Client: My target is YybR, an uncharacterized HTH-type transcriptional regulator from Bacillus subtilis.

Target sequence: MSEKKNIYPNKEGCPVEFTLDVIGGKWKGILFYHMIDGKKRFNEFRRICPSITQRMLTLQLRELEADGIVHREVYHQVPPKVEYSLTEFGRTLEPIVLQMKEWGESNRDVLESYRSNGLVKDQQK

Starting antibody Fv: VH: QVQLVQSGAEVKKPGASVKVSCKASGYTFKHNARHWVRQAPGQGLEWMGYISFHVPFTKYAQNFQDRVTMTRDTSISTAYMELSRLRSDDTAVYYCAREDDDTGSWAFGYWGQGTTVTVSS VL: DIVMSQSPSSLSASVGDRVTITCKSSQSLYVSVNGKSRLAWYQQKPGKSPKLLIYWASSLYSGVPDRFSGSGSGTDFTLTISSLQPEDFATYYCQQVMFGYTFGQGTKLEIK

Predicted starting complex, target first:
């Protein structure tokens, strides 16, 4: 019997919304990006992203783990070593995250022009 | 040190199935996927697919998708590849492989010894 | 579907020669996070399993002699053996590991 293809839709949102639920927000794309070249420890993320709080970093990594994107490996030694890496499922997001970086690099000047011409960001989140 | 040990050679008739095993041994616990690669006599390497251990997620190469099934038994660190409806051109050496996590690359640092499958009438 | 093309298909060379083998990808394998490409090189001797030589296009795998080197980025890659040894008689494969796990068709190196 051949394998059935899953045709059930995501919740009520579009597939883009589903993807954003997984990798969206300020931090998840950044954390993902920095695991593309290999495993990382918690404090490495702190150095890469010094403005993230320890609580927020923990939450973001746990959510990525719960979604099957990140693998958390605990080495039972003294002191304990914990490493984070992309799962095989998580690796399927790499092209998307790399494209996000390319767009950001390519369009910084254009975006700054619009922001300078009176479409000023007047709220912060 | 990590070793991948595969099951022994098999001789099959056209239309049958074959199931090859790949057992990981060593002291390091590993969750990495097991990949399967085959090589027909005198031919190049052909990637067939993988099975992830973390979530039972499989990905198969297009030309094998309707005939291959990859499974695993995490309790004995063993992956299996089953190829059905065998044809004579499925005669090949079948390898399992795994990445080396220390590289940060997804390249295959560890390989099984290979399993020869011969399909003949 | 990503295509990996190796050149040449076979070559003969003498001990001590410098040998180059090229590999071309139909899509860029460039990874901006570290400025490297997801390209690997393998050596396979008759009757043996492949062995990893090079990962990230230019990084030498543990235990591989330093006469082997890899270069290139994006779509065009080269494996170089700086001084060919008798034990280097083998078939060499490139592999992309970015959009799946596609091998090149192989390059057979014969030593005169």
């Amino acid at each position: 019997m051949s394998e059935k293809k899953n045709i059930y839709p995501n919740k009520e949102g579009c597939p883009v919304e589903f993807t954003l639920d997984v990798i969206g927000g300020k931090w998840k794309g950044i954390l993902f990006y920095h695991m593309i070249d290999g495993k990382k420890r918690f404090n490495e993320f702190r150095r890469i992203c010094p403005s993230i709080t320890q609580r927020m970093l923990t939450l973001q990594l746990r959510e990525l783990e719960a979604d099957g994107i990140v693998h958390r490996e605990v080495y039972h030694q003294v002191p304990p070593k914990v490493e984070y890496s992309l799962t095989e499922f998580g690796r399927t997001l790499e092209p998307i995250v790399l494209q996000m970086k390319e767009w950001g690099e390519s369009n910084r000047d254009v975006l700054e022009s619009y922001r300078s011409n009176g479409l000023v960001k007047d709220q912060q989140k | 040190q990590v070793q991948l040990v595969q099951s022994g050679a098999e001789v099959k008739k056209p239309g049958a199935s074959v199931k090859v095993s790949c057992k990981a041994s060593g002291y390091t616990f590993k969750h990495n996927a097991r990949h399967w690669v085959r090589q027909a006599p005198g031919q190049g390497l052909e990637w067939m697919g993988y099975i992830s251990f973390h979530v039972p997620f499989t990905k198969y190469a297009q030309n094998f998708q309707d005939r291959v099934t990859m499974t695993r038994d995490t309790s004995i660190s063993t992956a299996y590849m089953e190829l059905s409806r065998l044809r004579s051109d499925d005669t090949a050496v079948y390898y399992c492989a795994r990445e080396d996590d220390d590289t940060g690359s997804w390249a295959f640092g560890y390989w099984g010894q290979g399993t020869t499958v011969t399909v003949s009438s | 579907d990503i295509v990996m093309s190796q050149s040449p298909s076979s070559l003969s060379a003498s001990v001590g020669d410098r040998v180059t083998i090229t590999c071309k990808s139909s899509q860029s394998l460039y990874v901006s996070v570290n400025g490297k490409s997801r390209l690997a090189w393998y050596q396979q001797k008759p009757g043996k399993s492949p062995k990893l030589l090079i990962y990230w296009a230019s990084s030498l795998y543990s235990g591989v002699p330093d006469r082997f080197s890899g270069s290139g980025s994006g779509t065009d890659f080269t494996l170089t053996i700086s001084s060919l040894q008798p034990e280097d008689f083998a078939t060499y494969y490139c592999q992309q590991v970015m959009f799946g796990y596609t091998f090149g068709q192989g390059t057979k190196l014969e030593i005169k």

How does the antibody sit?

Consultant: Every structure and outcome here is a computed prediction, with nothing measured experimentally. Numbering is sequential along each chain; binder residues carry VH or VL, and unprefixed residues are the target's.

VH A33, VH Y50 and VH S52 gather around E88, on a target helix, while VH F57 rests against F89. VH E99 forms a salt bridge with R91, and VH W106 lies against R91 and E94. VH H31 and VH H54 meet H71 on a strand, and VH D102 pairs with K39 in a loop. CDR-L1 covers Y33, I36 and D37.

Client: What does VH D102E do in CDR-H3?

Consultant: It comes out level in the prediction, so the start remains the running best. The longer acid keeps the salt bridge to K39 but approaches the like-charged E83, and VH H31 loses its hydrogen bonds to H71 and E73. Extra reach seems to offer nothing.

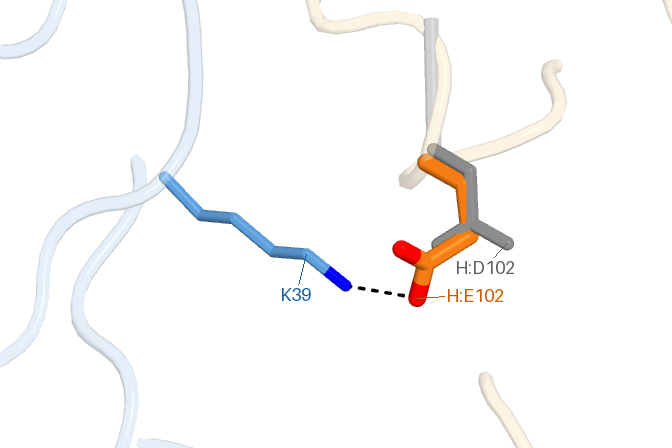
VH D102E beside target K39, with the old side chain gray, the new one orange and the target blue. These views use one predicted model apiece and draw its polar contacts as dashes; some don't hold up in repeat predictions, and the text doesn't count them.

Client: And VL V33W, in CDR-L1?

Consultant: That design falls far behind. The valine nestles against Y33, I36 and D37, with its backbone hydrogen-bonded to Y33. With tryptophan, the antibody has no reliable placement, so the new contacts are unknown. The double ring may simply be too large.

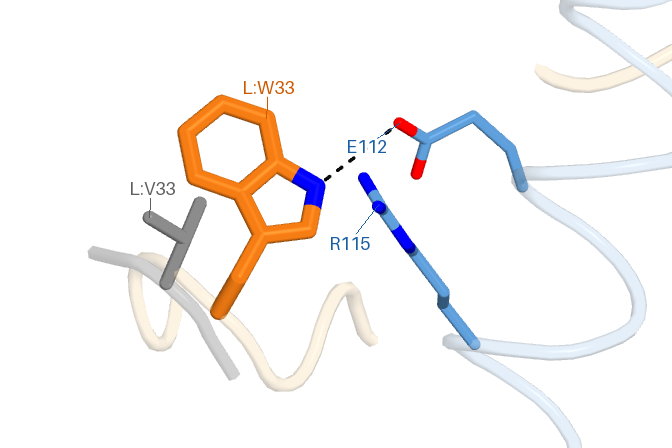
VL V33W with target E112 and R115, the old binder overlaid on the new pose.

Client: What about VH G104D, in CDR-H3?

Consultant: It comes out ahead and becomes the running best. Glycine only grazes I36, D37 and G38. Aspartate sits against G38, hydrogen-bonds to the backbone of K39 and pairs with its positive charge. The VH D101 backbone also bonds to K39, while VH D102 gives up its salt bridge. Engaging both backbone and side chain of this lysine probably explains the gain.

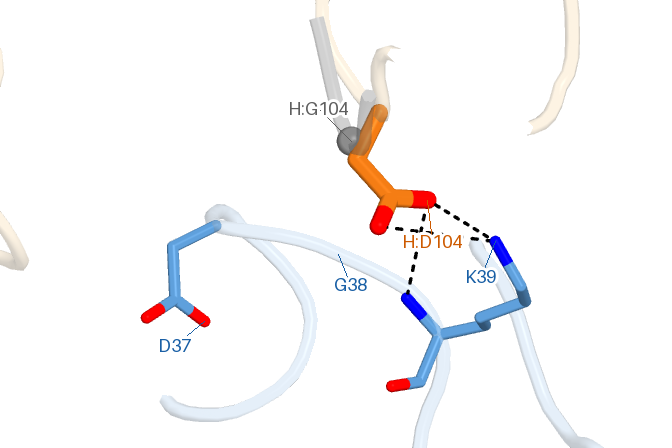
VH G104D with target D37, G38 and K39.

Client: Suppose VH N32S, in CDR-H1, comes with VH D102E?

Consultant: The prediction is essentially unchanged, and neither swap is kept. Before and after, VH position 32 only brushes E88 and VH position 102 only brushes K39. Packing shifts a little elsewhere, but these conservative swaps appear too peripheral to matter.

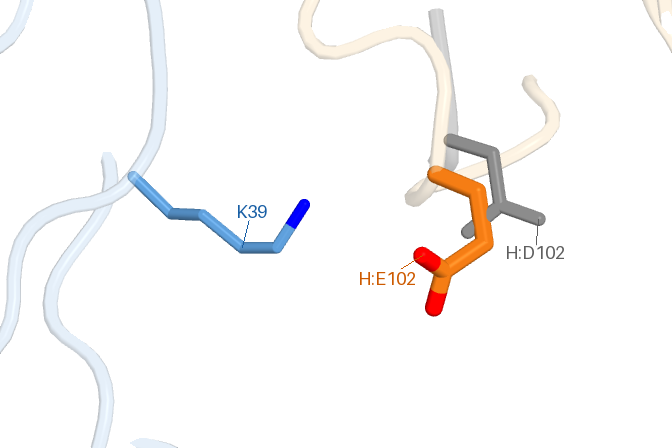
VH D102E near target K39.

Client: How about VH S52Y in CDR-H2 with VL V33F?

Consultant: The pair lands far behind the running best. The serine sits at the edge of E88, and the valine fits against Y33, I36 and D37. With aromatic rings at both, no trustworthy arrangement emerges. Crowding is plausible, though neither swap can be blamed individually.

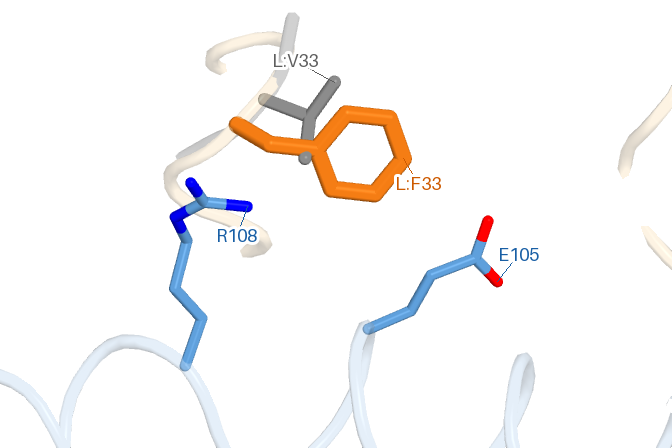
VL V33F with target E105 and R108, the old binder overlaid on the new pose.

Client: What happens with VH H31N and VH H54N, in CDR-H1 and CDR-H2?

Consultant: They roughly tie with the running best, which stays. VH H31 leans on H71 and VH H54 skims it; both asparagines make only glancing contact. VH D104 loses its bond to the K39 backbone, perhaps offset by gains such as VH V55 meeting T87 and VL S32 bonding to Y33.

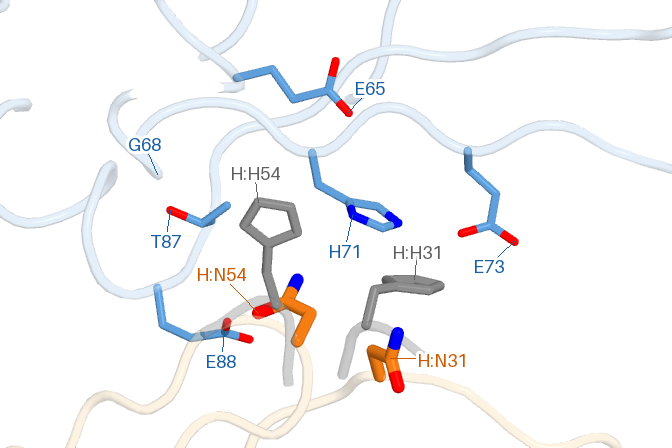
VH H31N and VH H54N with target residues including H71, T87 and E88.

Client: And VH D104W?

Consultant: It comes out behind, so aspartate stays. Tryptophan spreads over G38, K39 and S85 but gives up the salt bridge and hydrogen bond to K39, and VH D101 loses its bond there too. Despite new contacts elsewhere with H71 and E73, bulk seems a poor substitute for polar pairing at this loop.

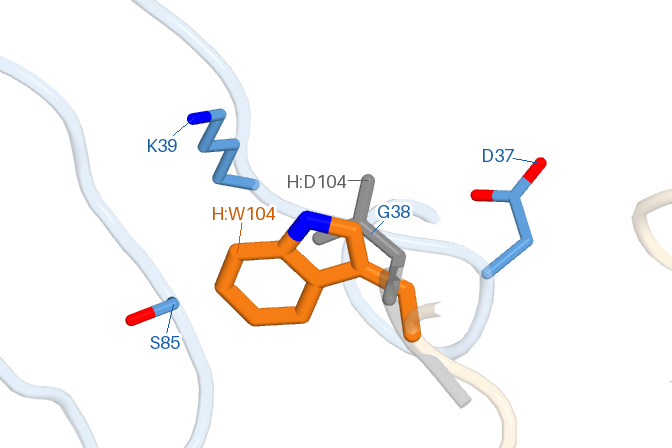
VH D104W with target D37, G38, K39 and S85.

Client: What does VL V31Y do in CDR-L1?

Consultant: The prediction puts it far behind. The valine only just reaches I36, E94 and L98, yet with tyrosine the complex cannot be modelled confidently. A lightly contacting residue need not have spare room around it, and this one may also help shape its loop.

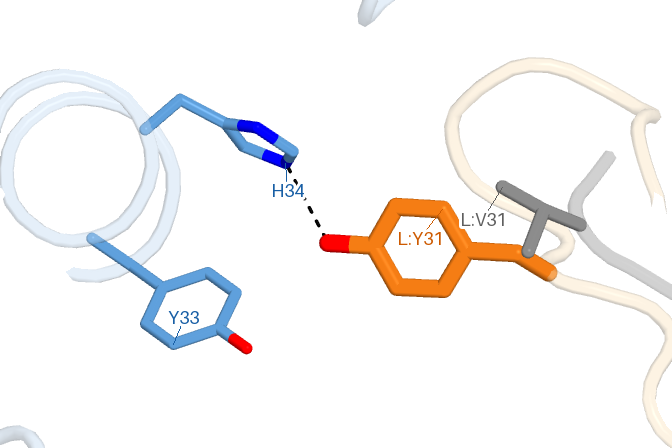
VL V31Y with target Y33 and H34, the old binder overlaid on the new pose.

Client: How do VH F29S and VH H31N fare together in CDR-H1?

Consultant: They come out ahead, and both join VH G104D in the running best. VH position 29 has no lasting target contact either way, and VH position 31 loses its packing against H71. Meanwhile VH H54 settles against H71 and VL S32 bonds to Y33. The swapped residues' contacts don't explain the gain. An adjustment of the loop might, but neither swap can take sole credit.

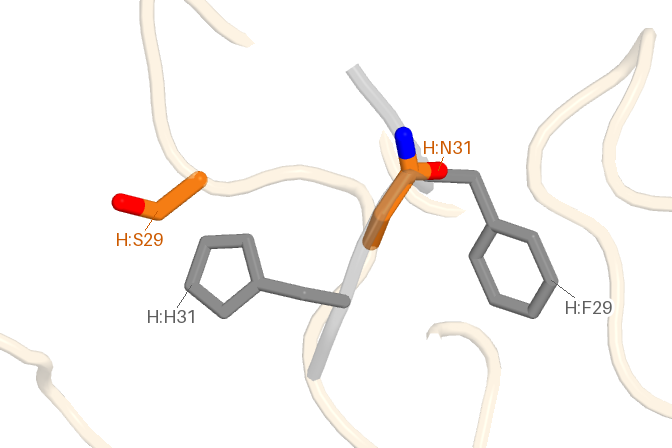
VH F29S and VH H31N, the old binder overlaid on the new pose.

Client: What about VL S32Y, in CDR-L1?

Consultant: This design trails by a wide margin. Serine hydrogen-bonds to Y33 and touches K101. Tyrosine keeps the K101 contact but bonds to E102 instead. VL Y101 gains a bond to R91, while VH D104 loses its bond to the K39 backbone. The larger side chain may disturb the antibody's seating, though these changes hardly explain so large a drop.

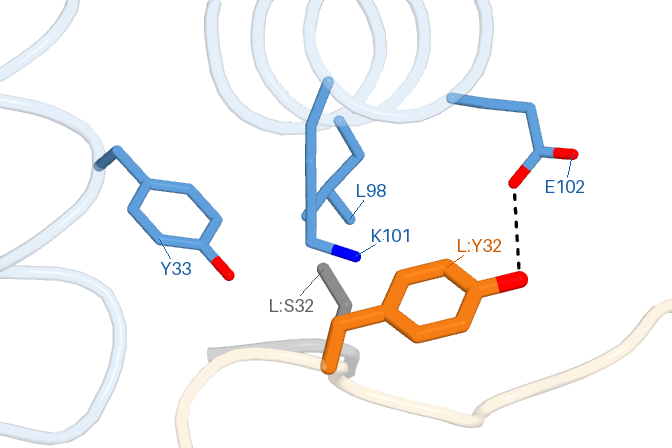
VL S32Y with target Y33, L98, K101 and E102.

Client: And VH S52D?

Consultant: It falls behind in the prediction. In the running best, this serine lies against E88 and hydrogen-bonds to it. Aspartate bonds to the E88 backbone instead, VH Y50 loses its own bond to that backbone, and the salt bridge from VH E99 to R91 disappears. An acid probably sits poorly beside a glutamate, and new CDR-H1 contacts with H71 and E73 don't compensate.

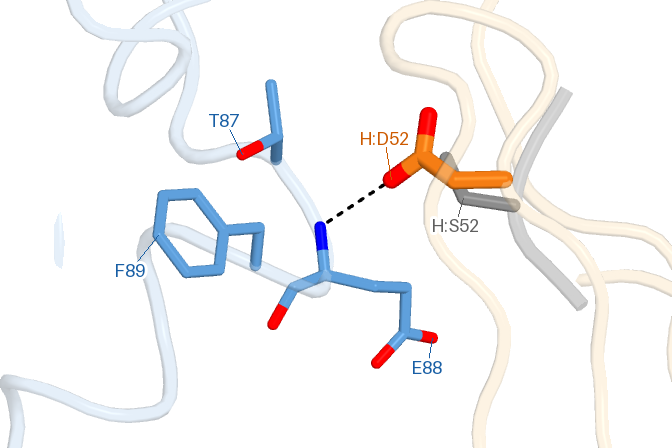
VH S52D with target T87, E88 and F89.

Client: What if VH H54S accompanies VH W106R, in CDR-H3?

Consultant: That design probably comes out behind, and is not kept. Serine loses the histidine's packing against H71. Tryptophan lies across R91 and E94; arginine pairs with E94 but brings positive charge against R91. VL R38 also loses its salt bridge to E94, so the new pairing may merely replace an existing one.

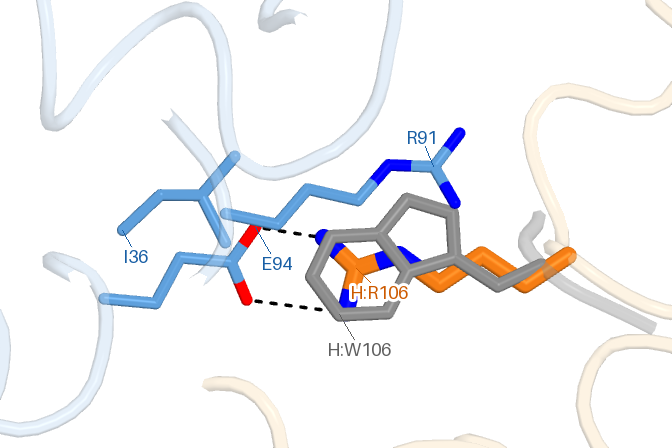
VH W106R with target I36, R91 and E94.

Client: How does VH F57L do, in CDR-H2?

Consultant: It ends up behind the running best. Phenylalanine spans E88, F89 and T92, whereas leucine misses T92, and VH Y50 loses its bond to the E88 backbone. Both side chains are hydrophobic, so the ring's reach and flat shape seem to count on this helix.

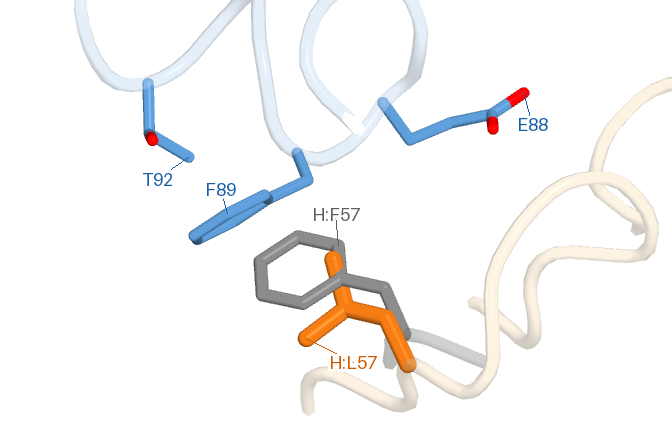
VH F57L with target E88, F89 and T92.

Client: And VH H54S alone?

Consultant: It draws level, leaving the running best unchanged. Packing against H71 gives way to a hydrogen bond with E88, while VH N31 bonds to H71, apparently an even trade. This points to VH W106R as the likelier cause of the paired design's probable setback.

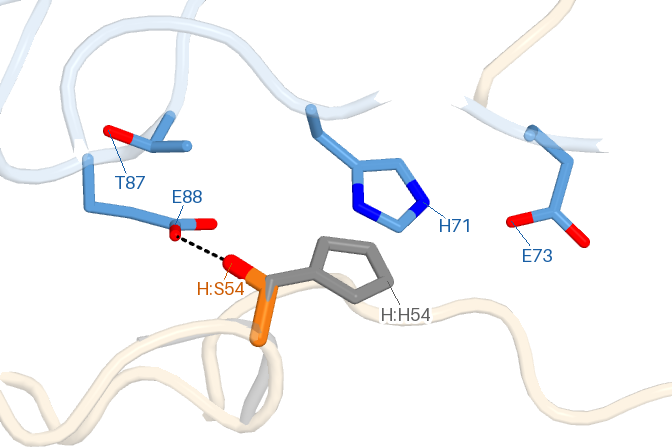
VH H54S with target H71, E73, T87 and E88.

Client: What about VH H54V?

Consultant: Valine comes out ahead and is carried forward. It keeps the histidine's contact with H71 and adds T87. A compact, branched, nonpolar side chain seems to fit between them better than histidine, serine or asparagine.

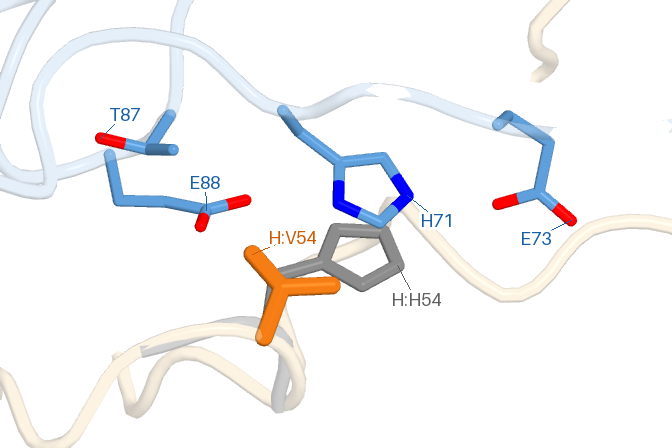
VH H54V with target H71, E73, T87 and E88.

Client: Which design is best overall?

Consultant: The one carrying VH F29S, VH H31N, VH H54V and VH G104D, with VL unchanged. It comes out far ahead of the start, with moderate confidence in its predicted interface.

Final sequence: VH: QVQLVQSGAEVKKPGASVKVSCKASGYTSKNNARHWVRQAPGQGLEWMGYISFVVPFTKYAQNFQDRVTMTRDTSISTAYMELSRLRSDDTAVYYCAREDDDTDSWAFGYWGQGTTVTVSS VL: DIVMSQSPSSLSASVGDRVTITCKSSQSLYVSVNGKSRLAWYQQKPGKSPKLLIYWASSLYSGVPDRFSGSGSGTDFTLTISSLQPEDFATYYCQQVMFGYTFGQGTKLEIK

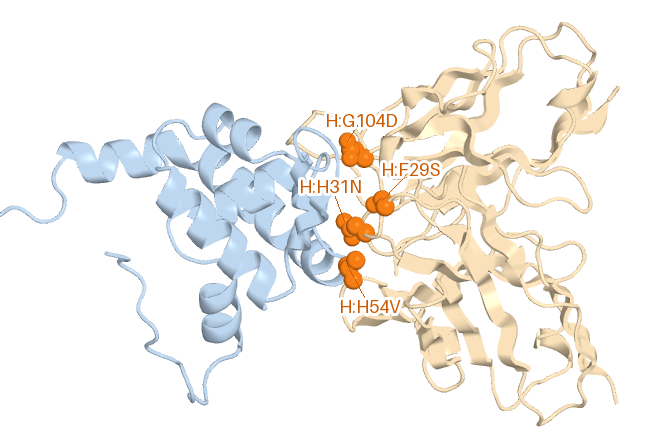
The whole final complex, with the target pale blue, the binder pale orange and side chains that differ from the start as orange spheres.

Client: So what does this target want from a binder?

Consultant: The predictions favor aspartate at VH 104 to engage K39, and valine at VH 54 against H71 and T87. They favor VH S29 and VH N31 as a pair, with the asparagine ultimately touching H71 and bonding to S85.

Along the helix, they favor a small, neutral hydrogen-bonding residue at VH 52 for E88, an aromatic ring at VH 57 reaching F89 and T92, and probably tryptophan at VH 106. Salt bridges from VH E99 to R91 and VL R38 to E94 complete that patch, though no swap tests them directly.

They argue against an acid at VH 52, trading charge for bulk at VH 104, and probably a positive charge beside R91. Most strongly, they favor keeping VL V31, VL S32 and VL V33 small: every design with an aromatic residue there comes out far behind.